Student: The target is a phage gp6-like head-tail connector protein from Bacillaceae: MHLKVITEATESAVSVDTVKDYLRIDYSDEDMLIQSMIGASVSHVETFIRRSLAPKTYELTCEVSGLIKLPNPPVTSIEKVTIGGHAINDYMRVPSEPNVLEIPCDDKNLTLEVQYIAGYNKLPKPIEQAVLLLISHFYENREAVIVGTSVVKMPFSVEALLYPYKGWF

The starting binder is a nanobody, numbered sequentially rather than by an antibody scheme: QVQLVETGGGLVQAGGSLRLSCATSGFTFRILASGWYRQAPGKERELVASITSDGSIYYADSVKGRFTISRDNAKNTISLEMNSLKPDDTAVYYCNILLSGSGRQNNWGQGTQVTVSS

The predicted pose of the binder on its target:
């Protein structure tokens, strides 16, 4: 099973201006640092809850299975499904589990490719608050380790906000 | 220490193009991000474009579709291709980098003046 991002989000899940307002910063010299902390914090939260915080286009490649769970919900649209290099249209999204596809094929010797868009169009407020708290934590601890890495342990207050979103189907 | 040398500025008429270049040197840490800022007279410095080491790119709304940032890691240079220039783009342009060994940006270079006449 292989997942790759075909198209990154066009806008960050949290804007620089929102972060600056939250941290009460009124100058722009650190905007590149703030953007880097946003990227790191969003990535860390996405890894923790296994959800996409902003709309991205993914390509999932795996062997064919009758039911396929698409990573990084919420899934908003299915762009293309191929089996053995041939596009198909007779797949279905499972009504009770819209992040799951039903594939009308059981030949596991064939390769399935699914291109889909996943991520929140409007970020839930608890997730936004968790991202802002994590950014605030990185901003107060401005060592190079917090830029470009995810080894910093997530604070419990951040985990508590994210718990309802973790482990969804 | 870290050196940032901007070149490529000049006087251009509205609708014209310029290509800015930035030579970076004097560091041993990995570059996490590279960017271009500008400062117009009487205004605060603003970030106009940046590129992260993993290739993610940002543009300010005022320059989207007109400016293109790139980085040449082999030459340690950062470029800003500026098209469809407007008088509002008149500013001193500065590059900067974010290094893995520091949570702060480096000191500013002298910058390069871009002047767009109407």
């Amino acid at each position: 099973m292989h997942l790759k991002v075909i198209t990154e989000a066009t806008e960050s899940a949290v804007s620089v201006d929102t972060v600056k307002d939250y941290l009460r910063i009124d100058y722009s010299d650190e905007d590149m640092l703030i953007q880097s902390m946003i990227g790191a914090s969003v990535s860390h939260v996405e890894t923790f809850i296994r959800r996409s915080l902003a709309p991205k286009t993914y390509e999932l490649t795996c062997e064919v299975s009758g039911l396929i769970k698409l990573p990084n919900p919420p899934v908003t649209s299915i762009e293309k499904v191929t089996i053995g290099g041939h596009a198909i249209n007779d797949y279905m999204r499972v009504p009770s589990e819209p992040n799951v596809l039903e594939i009308p094929c059981d030949d596991k010797n064939l390769t399935l490719e699914v291109q889909y868009i996943a991520g929140y169009n409007k970020l839930p407020k608890p997730i936004e608050q968790a991202v802002l708290l994590l950014i605030s934590h990185f901003y107060e601890n401005r060592e190079a380790v917090i830029v470009g890495t995810s080894v910093v342990k997530m604070p419990f207050s951040v985990e508590a906000l994210l718990y309802p979103y973790k482990g969804w189907f | 220490q870290v050196q940032l040398v901007e070149t490529g500025g000049g006087l251009v008429q509205a609708g014209g193009s310029l290509r800015l270049s930035c030579a970076t040197s004097g560091f041993t840490f990995r570059i996490l991000a590279s960017g271009w800022y500008r400062q117009a007279p009487g205004k605060e410095r603003e970030l106009v474009a940046s590129i992260t080491s993993d290739g993610s790119i940002y543009y300010a709304d005022s320059v989207k579709g007109r400016f293109t940032i790139s980085r040449d890691n082999a030459k340690n240079t950062i470029s800003l291709e500026m098209n469809s220039l407007k008088p509002d783009d008149t500013a001193v342009y500065y590059c900067n980098i974010l290094l893995s060994g520091s949570g702060r940006q480096n000191n500013w270079g002298q910058g390069t003046q871009v002047t767009v006449s109407s």

Where do they meet?

Tutor: Mainly along target residues 26–36, an acidic loop running into a helix, with a second stretch around Arg142 nearby. Binder Ala33, Tyr37, Leu47 and Ser50 surround target Met32, and Tyr37 hydrogen-bonds to the backbone of target Asp29 and Met32. Binder Arg45 forms a salt bridge with Asp29, and Trp108 rests against it. All structures and their effects at the interface are computed, not measured. Each step is compared with the reference, the best design so far.

Student: Binder Arg104, in CDR3, sits near the like charge of target Arg142. What does R104H do to binding strength?

Tutor: Predicted strength drops sharply, and no reliable pose emerges. Removing a repulsion sounds helpful, but arginine's reach or charge may matter more on this acidic target.

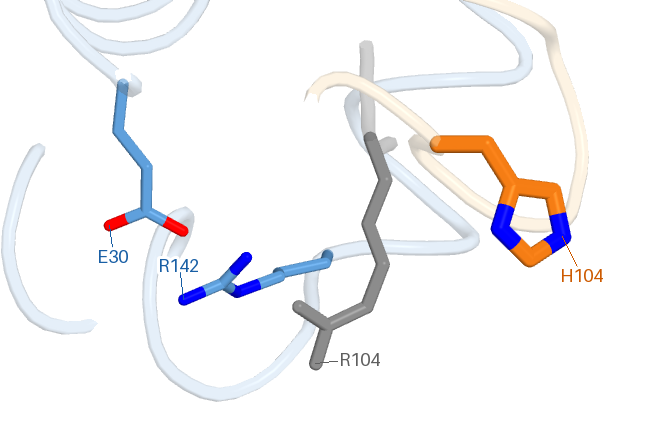
R104H near target Glu30 and Arg142, with the old side chain gray, the new one orange and target residues blue. Each close-up shows one of several predicted models, with close polar atoms joined by dashes; some don't hold up in repeat predictions, and the text doesn't count them.

Student: Binder Ser34 grazes target Met32, while Ser50 lies against it and hydrogen-bonds to target Gln35. What's the likely effect of S34D/S50T?

Tutor: Likely a large loss, with no convincing placement. Aspartate may be costly beside the nonpolar methionine, or threonine's methyl may crowd it; the pair doesn't tell us which.

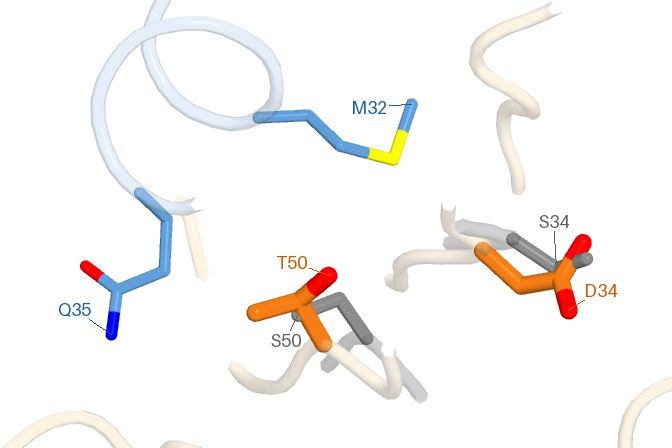
S34D/S50T with target Met32 and Gln35.

Student: Binder Gln105 has no lasting target contact. True or false: Q105E changes binding very little.

Tutor: False; predicted binding deteriorates badly and the pose becomes uncertain. Since the shape hardly changes, I suspect the new charge is repelled by target Asp29, Glu30 and Asp31.

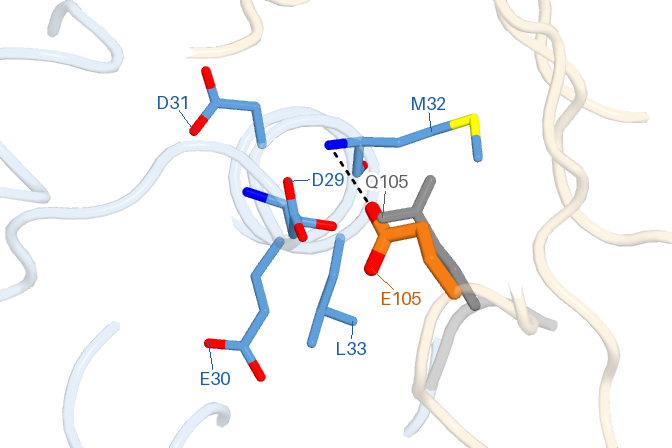
Q105E with target residues Asp29 through Leu33.

Student: Binder Leu32 brushes target Gly148, and Arg104 still neighbors target Arg142. Does L32I/R104F improve recognition?

Tutor: No, modelled recognition worsens greatly, without a dependable pose. Losing arginine again is a plausible cause, though L32I may contribute.

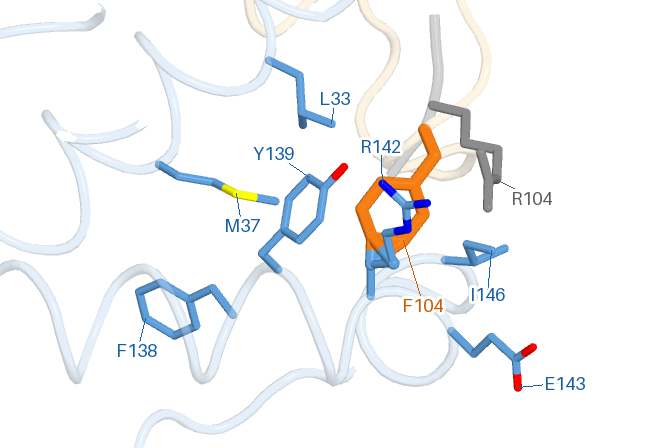
R104F amid target residues including Leu33, Tyr139 and Arg142.

Student: Neither Gly101 nor Ser102, in the binder's CDR3, holds a contact. How would binding shift with G101W/S102R?

Tutor: It would likely weaken, and the binder isn't confidently placed. Contacts don't explain this; two bulky residues might restrict the loop.

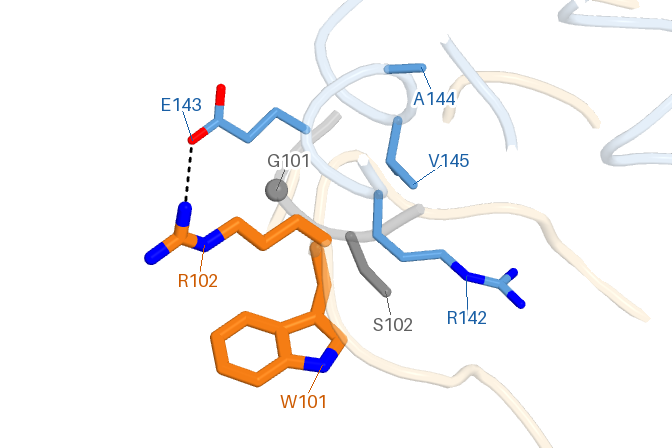
G101W/S102R beside target residues Arg142 through Val145.

Student: Binder Tyr58, in CDR2, leans on target Gln35. Would Y58N be a gain or a loss?

Tutor: Neither, by prediction. Asn58 still meets Gln35, so the aromatic ring seems dispensable. The starting design remains the reference.

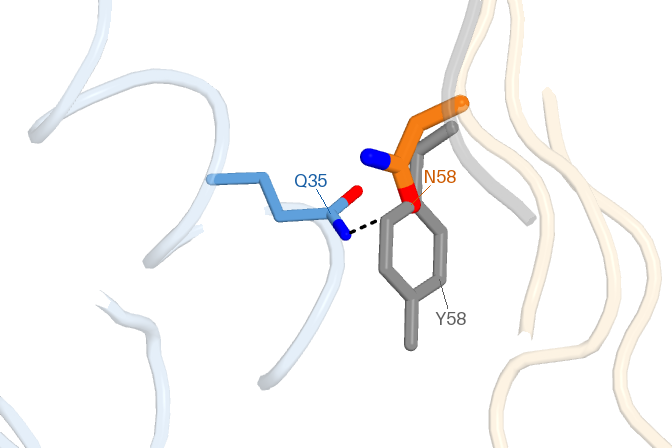
Y58N with target Gln35.

Student: Binder Ser56 and Ser102 lack steady target contacts. Identify the impact of S56L/S102G.

Tutor: Computed binding strength decreases, and no trustworthy pose appears. With no contact to lose, the cause is unclear.

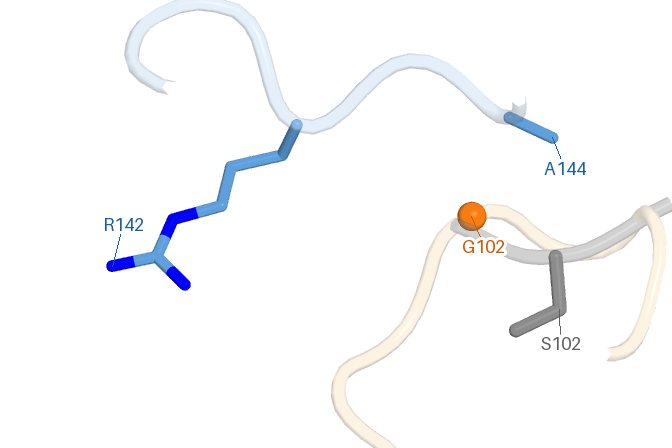
S102G near target Arg142 and Ala144.

Student: Binder Ser34 and Gly35 both skim target Met32. What's the likely effect of S34L/G35F?

Tutor: Likely a heavy loss, with the pose unresolved. Methionine generally suits hydrophobic neighbors, but these may fill the space it needs or disturb the nanobody's fold.

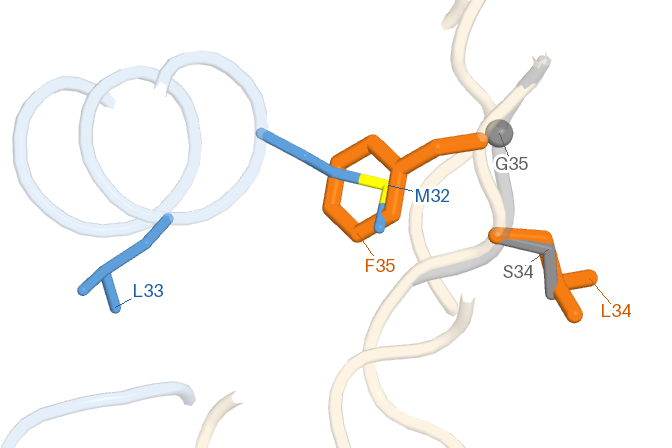
S34L/G35F laid onto the earlier design's pose, with target Met32 and Leu33.

Student: Binder Ser100 and Gly103 make no regular contact. True or false: S100E/G103D changes binding very little.

Tutor: False; binding is predicted to deteriorate greatly, leaving no firm placement. As with Q105E, acid in CDR3 may suit this target poorly, though losing glycine's flexibility could also matter.

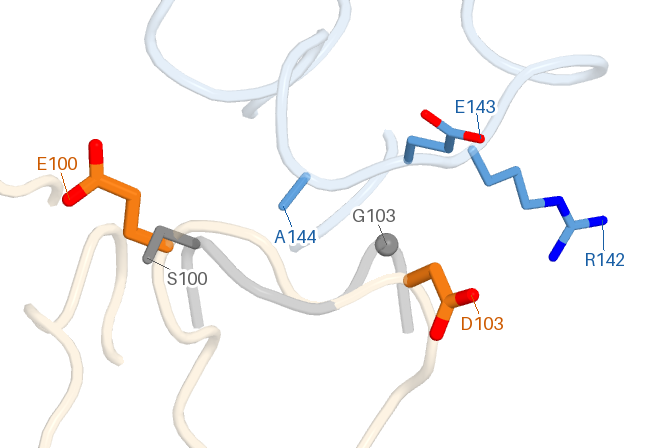
S100E/G103D laid onto the earlier design's pose, near target Arg142, Glu143 and Ala144.

Student: Binder Thr52, in CDR2, has no persistent contact. Does T52L improve recognition?

Tutor: Yes, predicted recognition improves. Leu52 now nestles against target Gln35. The longer side chain probably reaches the helix and covers the glutamine's nonpolar stem. T52L becomes the reference.

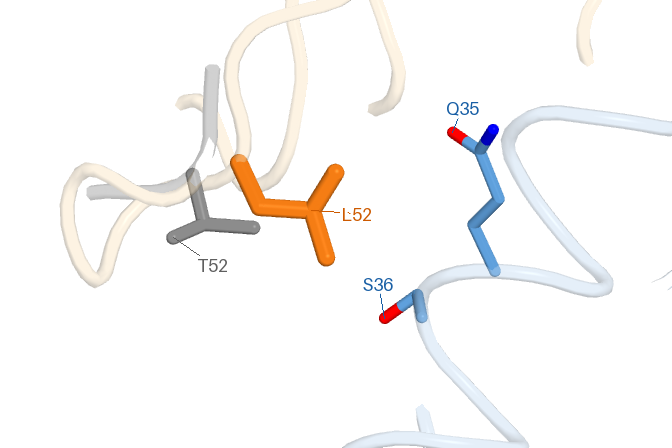
T52L with target Gln35 and Ser36.

Student: Binder Leu98 presses against target Leu33, while Ser102 has no steady partner. How would binding shift with L98R/S102E?

Tutor: It would likely weaken a great deal, with no reliable pose. Arginine brings charge into a hydrophobic contact, and glutamate adds acid to CDR3. Either could be responsible.

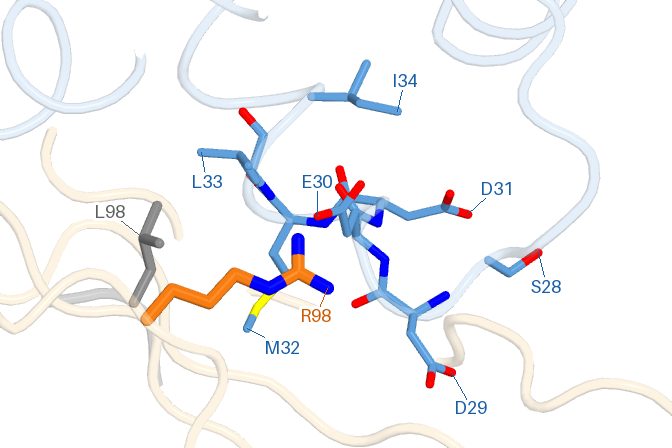
L98R/S102E laid onto the earlier design's pose, with target residues Ser28 through Ile34.

Student: Take binder Gly35, at the edge of target Met32, and Leu98, against target Leu33. Would G35E/L98F be a gain or a loss?

Tutor: A large predicted loss, and the binder's position is uncertain. Both residues grow, so crowding is plausible, as is the cost of burying glutamate.

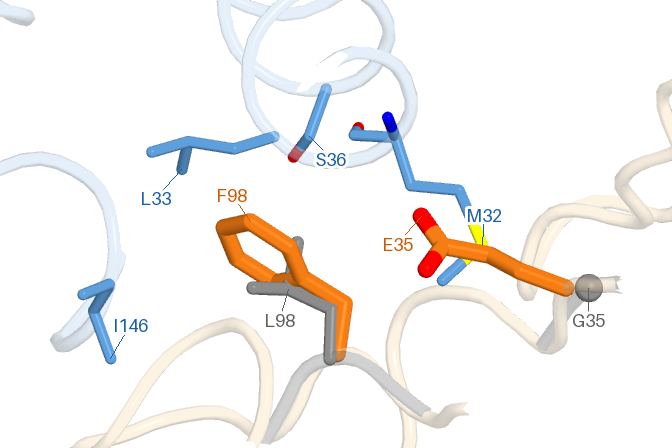
G35E/L98F laid onto the earlier design's pose, with target Met32, Leu33, Ser36 and Ile146.

Student: In this reference, binder Leu32 grazes target Ile146, and Leu98 still meets target Leu33. Identify the impact of L32A/L98V.

Tutor: Predicted binding strength increases. Ala32 lightly touches target Ser36, and Val98 contacts both target Met32 and Leu33. Binder Arg104 also gains a salt bridge with target Glu30 and lies against target Leu33 and Tyr139. Smaller side chains may let the surfaces settle together, though neither mutation can be credited alone. Both join T52L in the reference.

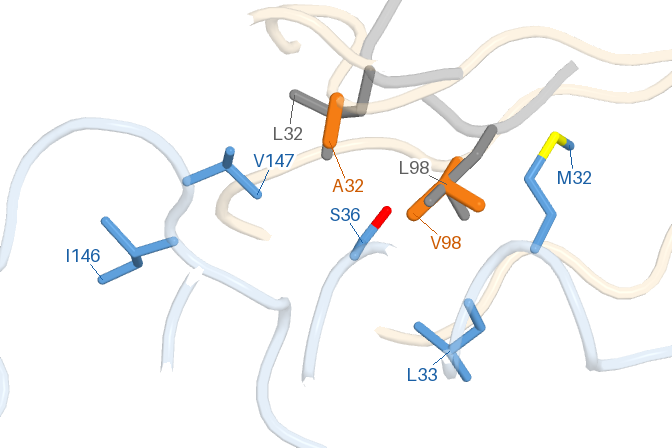
L32A/L98V with target Met32, Leu33, Ser36, Ile146 and Val147.

Student: Binder Leu52 and Tyr58 both rest on target Gln35. What's the likely effect of L52F/Y58I?

Tutor: Likely a severe loss, without a credible pose. Two changed shapes may fit poorly around Gln35, but this step cannot separate them.

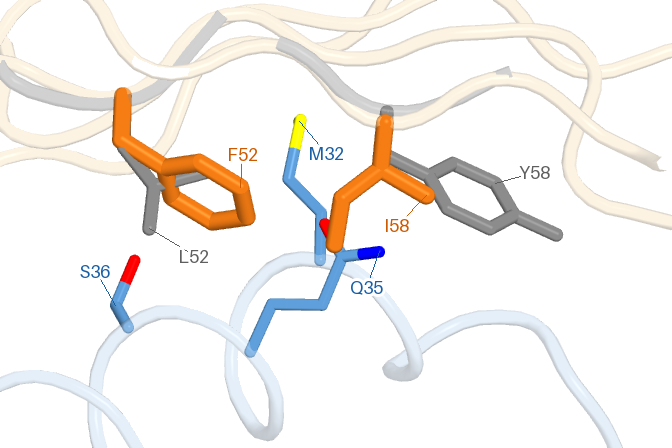
L52F/Y58I laid onto the earlier design's pose, with target Met32, Gln35 and Ser36.

Student: Start again from binder Leu52 against target Gln35. True or false: L52F alone changes binding very little.

Tutor: True, as modelled. Phe52 keeps the Gln35 contact, although Arg104 loses its contacts with Glu30, Leu33 and Tyr139. The previous loss therefore points to Y58I, alone or combined with Phe52. Since asparagine is tolerated at 58, isoleucine's branching or lack of polarity may be the trouble. Leu52 stays.

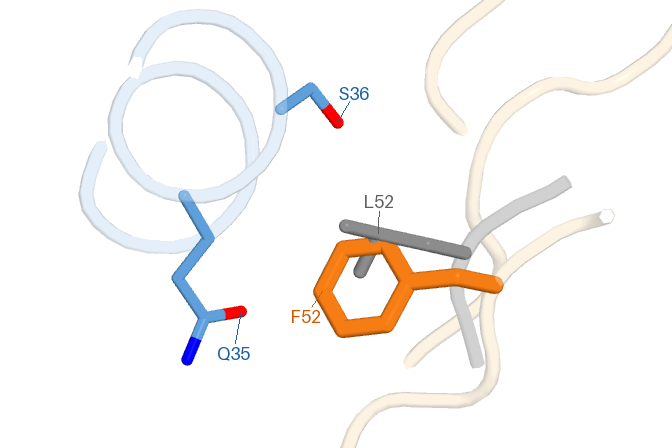
L52F with target Gln35 and Ser36.

Student: Binder Ser53 just reaches target Val147. Does S53D improve recognition?

Tutor: No; predicted recognition is about the same, so the reference stands. Asp53 has no steady contact, which may explain why its charge is tolerated. Arg104 sheds those same contacts again, suggesting they aren't the whole reason for the L32A/L98V gain.

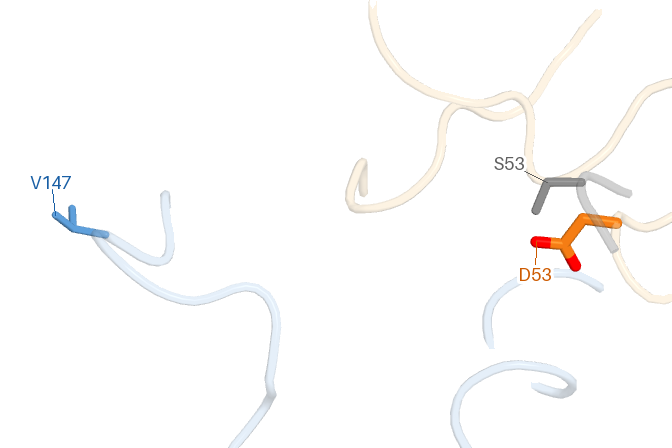
S53D with target Val147.

Student: Which design comes out best overall?

Tutor: The one carrying L32A/T52L/L98V. It is predicted to bind far better than the start, with a moderately confident interface: QVQLVETGGGLVQAGGSLRLSCATSGFTFRIAASGWYRQAPGKERELVASILSDGSIYYADSVKGRFTISRDNAKNTISLEMNSLKPDDTAVYYCNIVLSGSGRQNNWGQGTQVTVSS

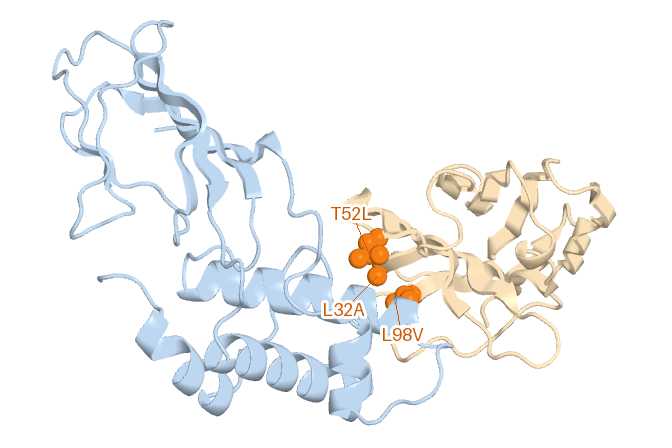
The final complex, with the target pale blue, the binder pale orange and side chains that differ from the start as orange spheres.

Student: So what does this target want from a binder?

Tutor: The predictions favor a snug, uncharged surround for target Met32 and Leu33: binder Ala33, Tyr37, Leu47 and Ser50, with compact Val98 accompanied by Ala32. At target Asp29, they keep Tyr37's backbone hydrogen bond, Arg45's salt bridge and Trp108's packing. Target Gln35 suits a hydrogen bond from Ser50, leucine or phenylalanine at 52, and tyrosine or asparagine at 58. Arginine is favored at 104, where it can reach target Glu30 and Tyr139 despite the nearby Arg142.

They disfavor acidic additions to CDR3, bulk or charge at binder positions 34, 35 and 98, and Ile58 alongside Phe52. Most of those warnings come from paired mutations, so they are less certain for any single residue.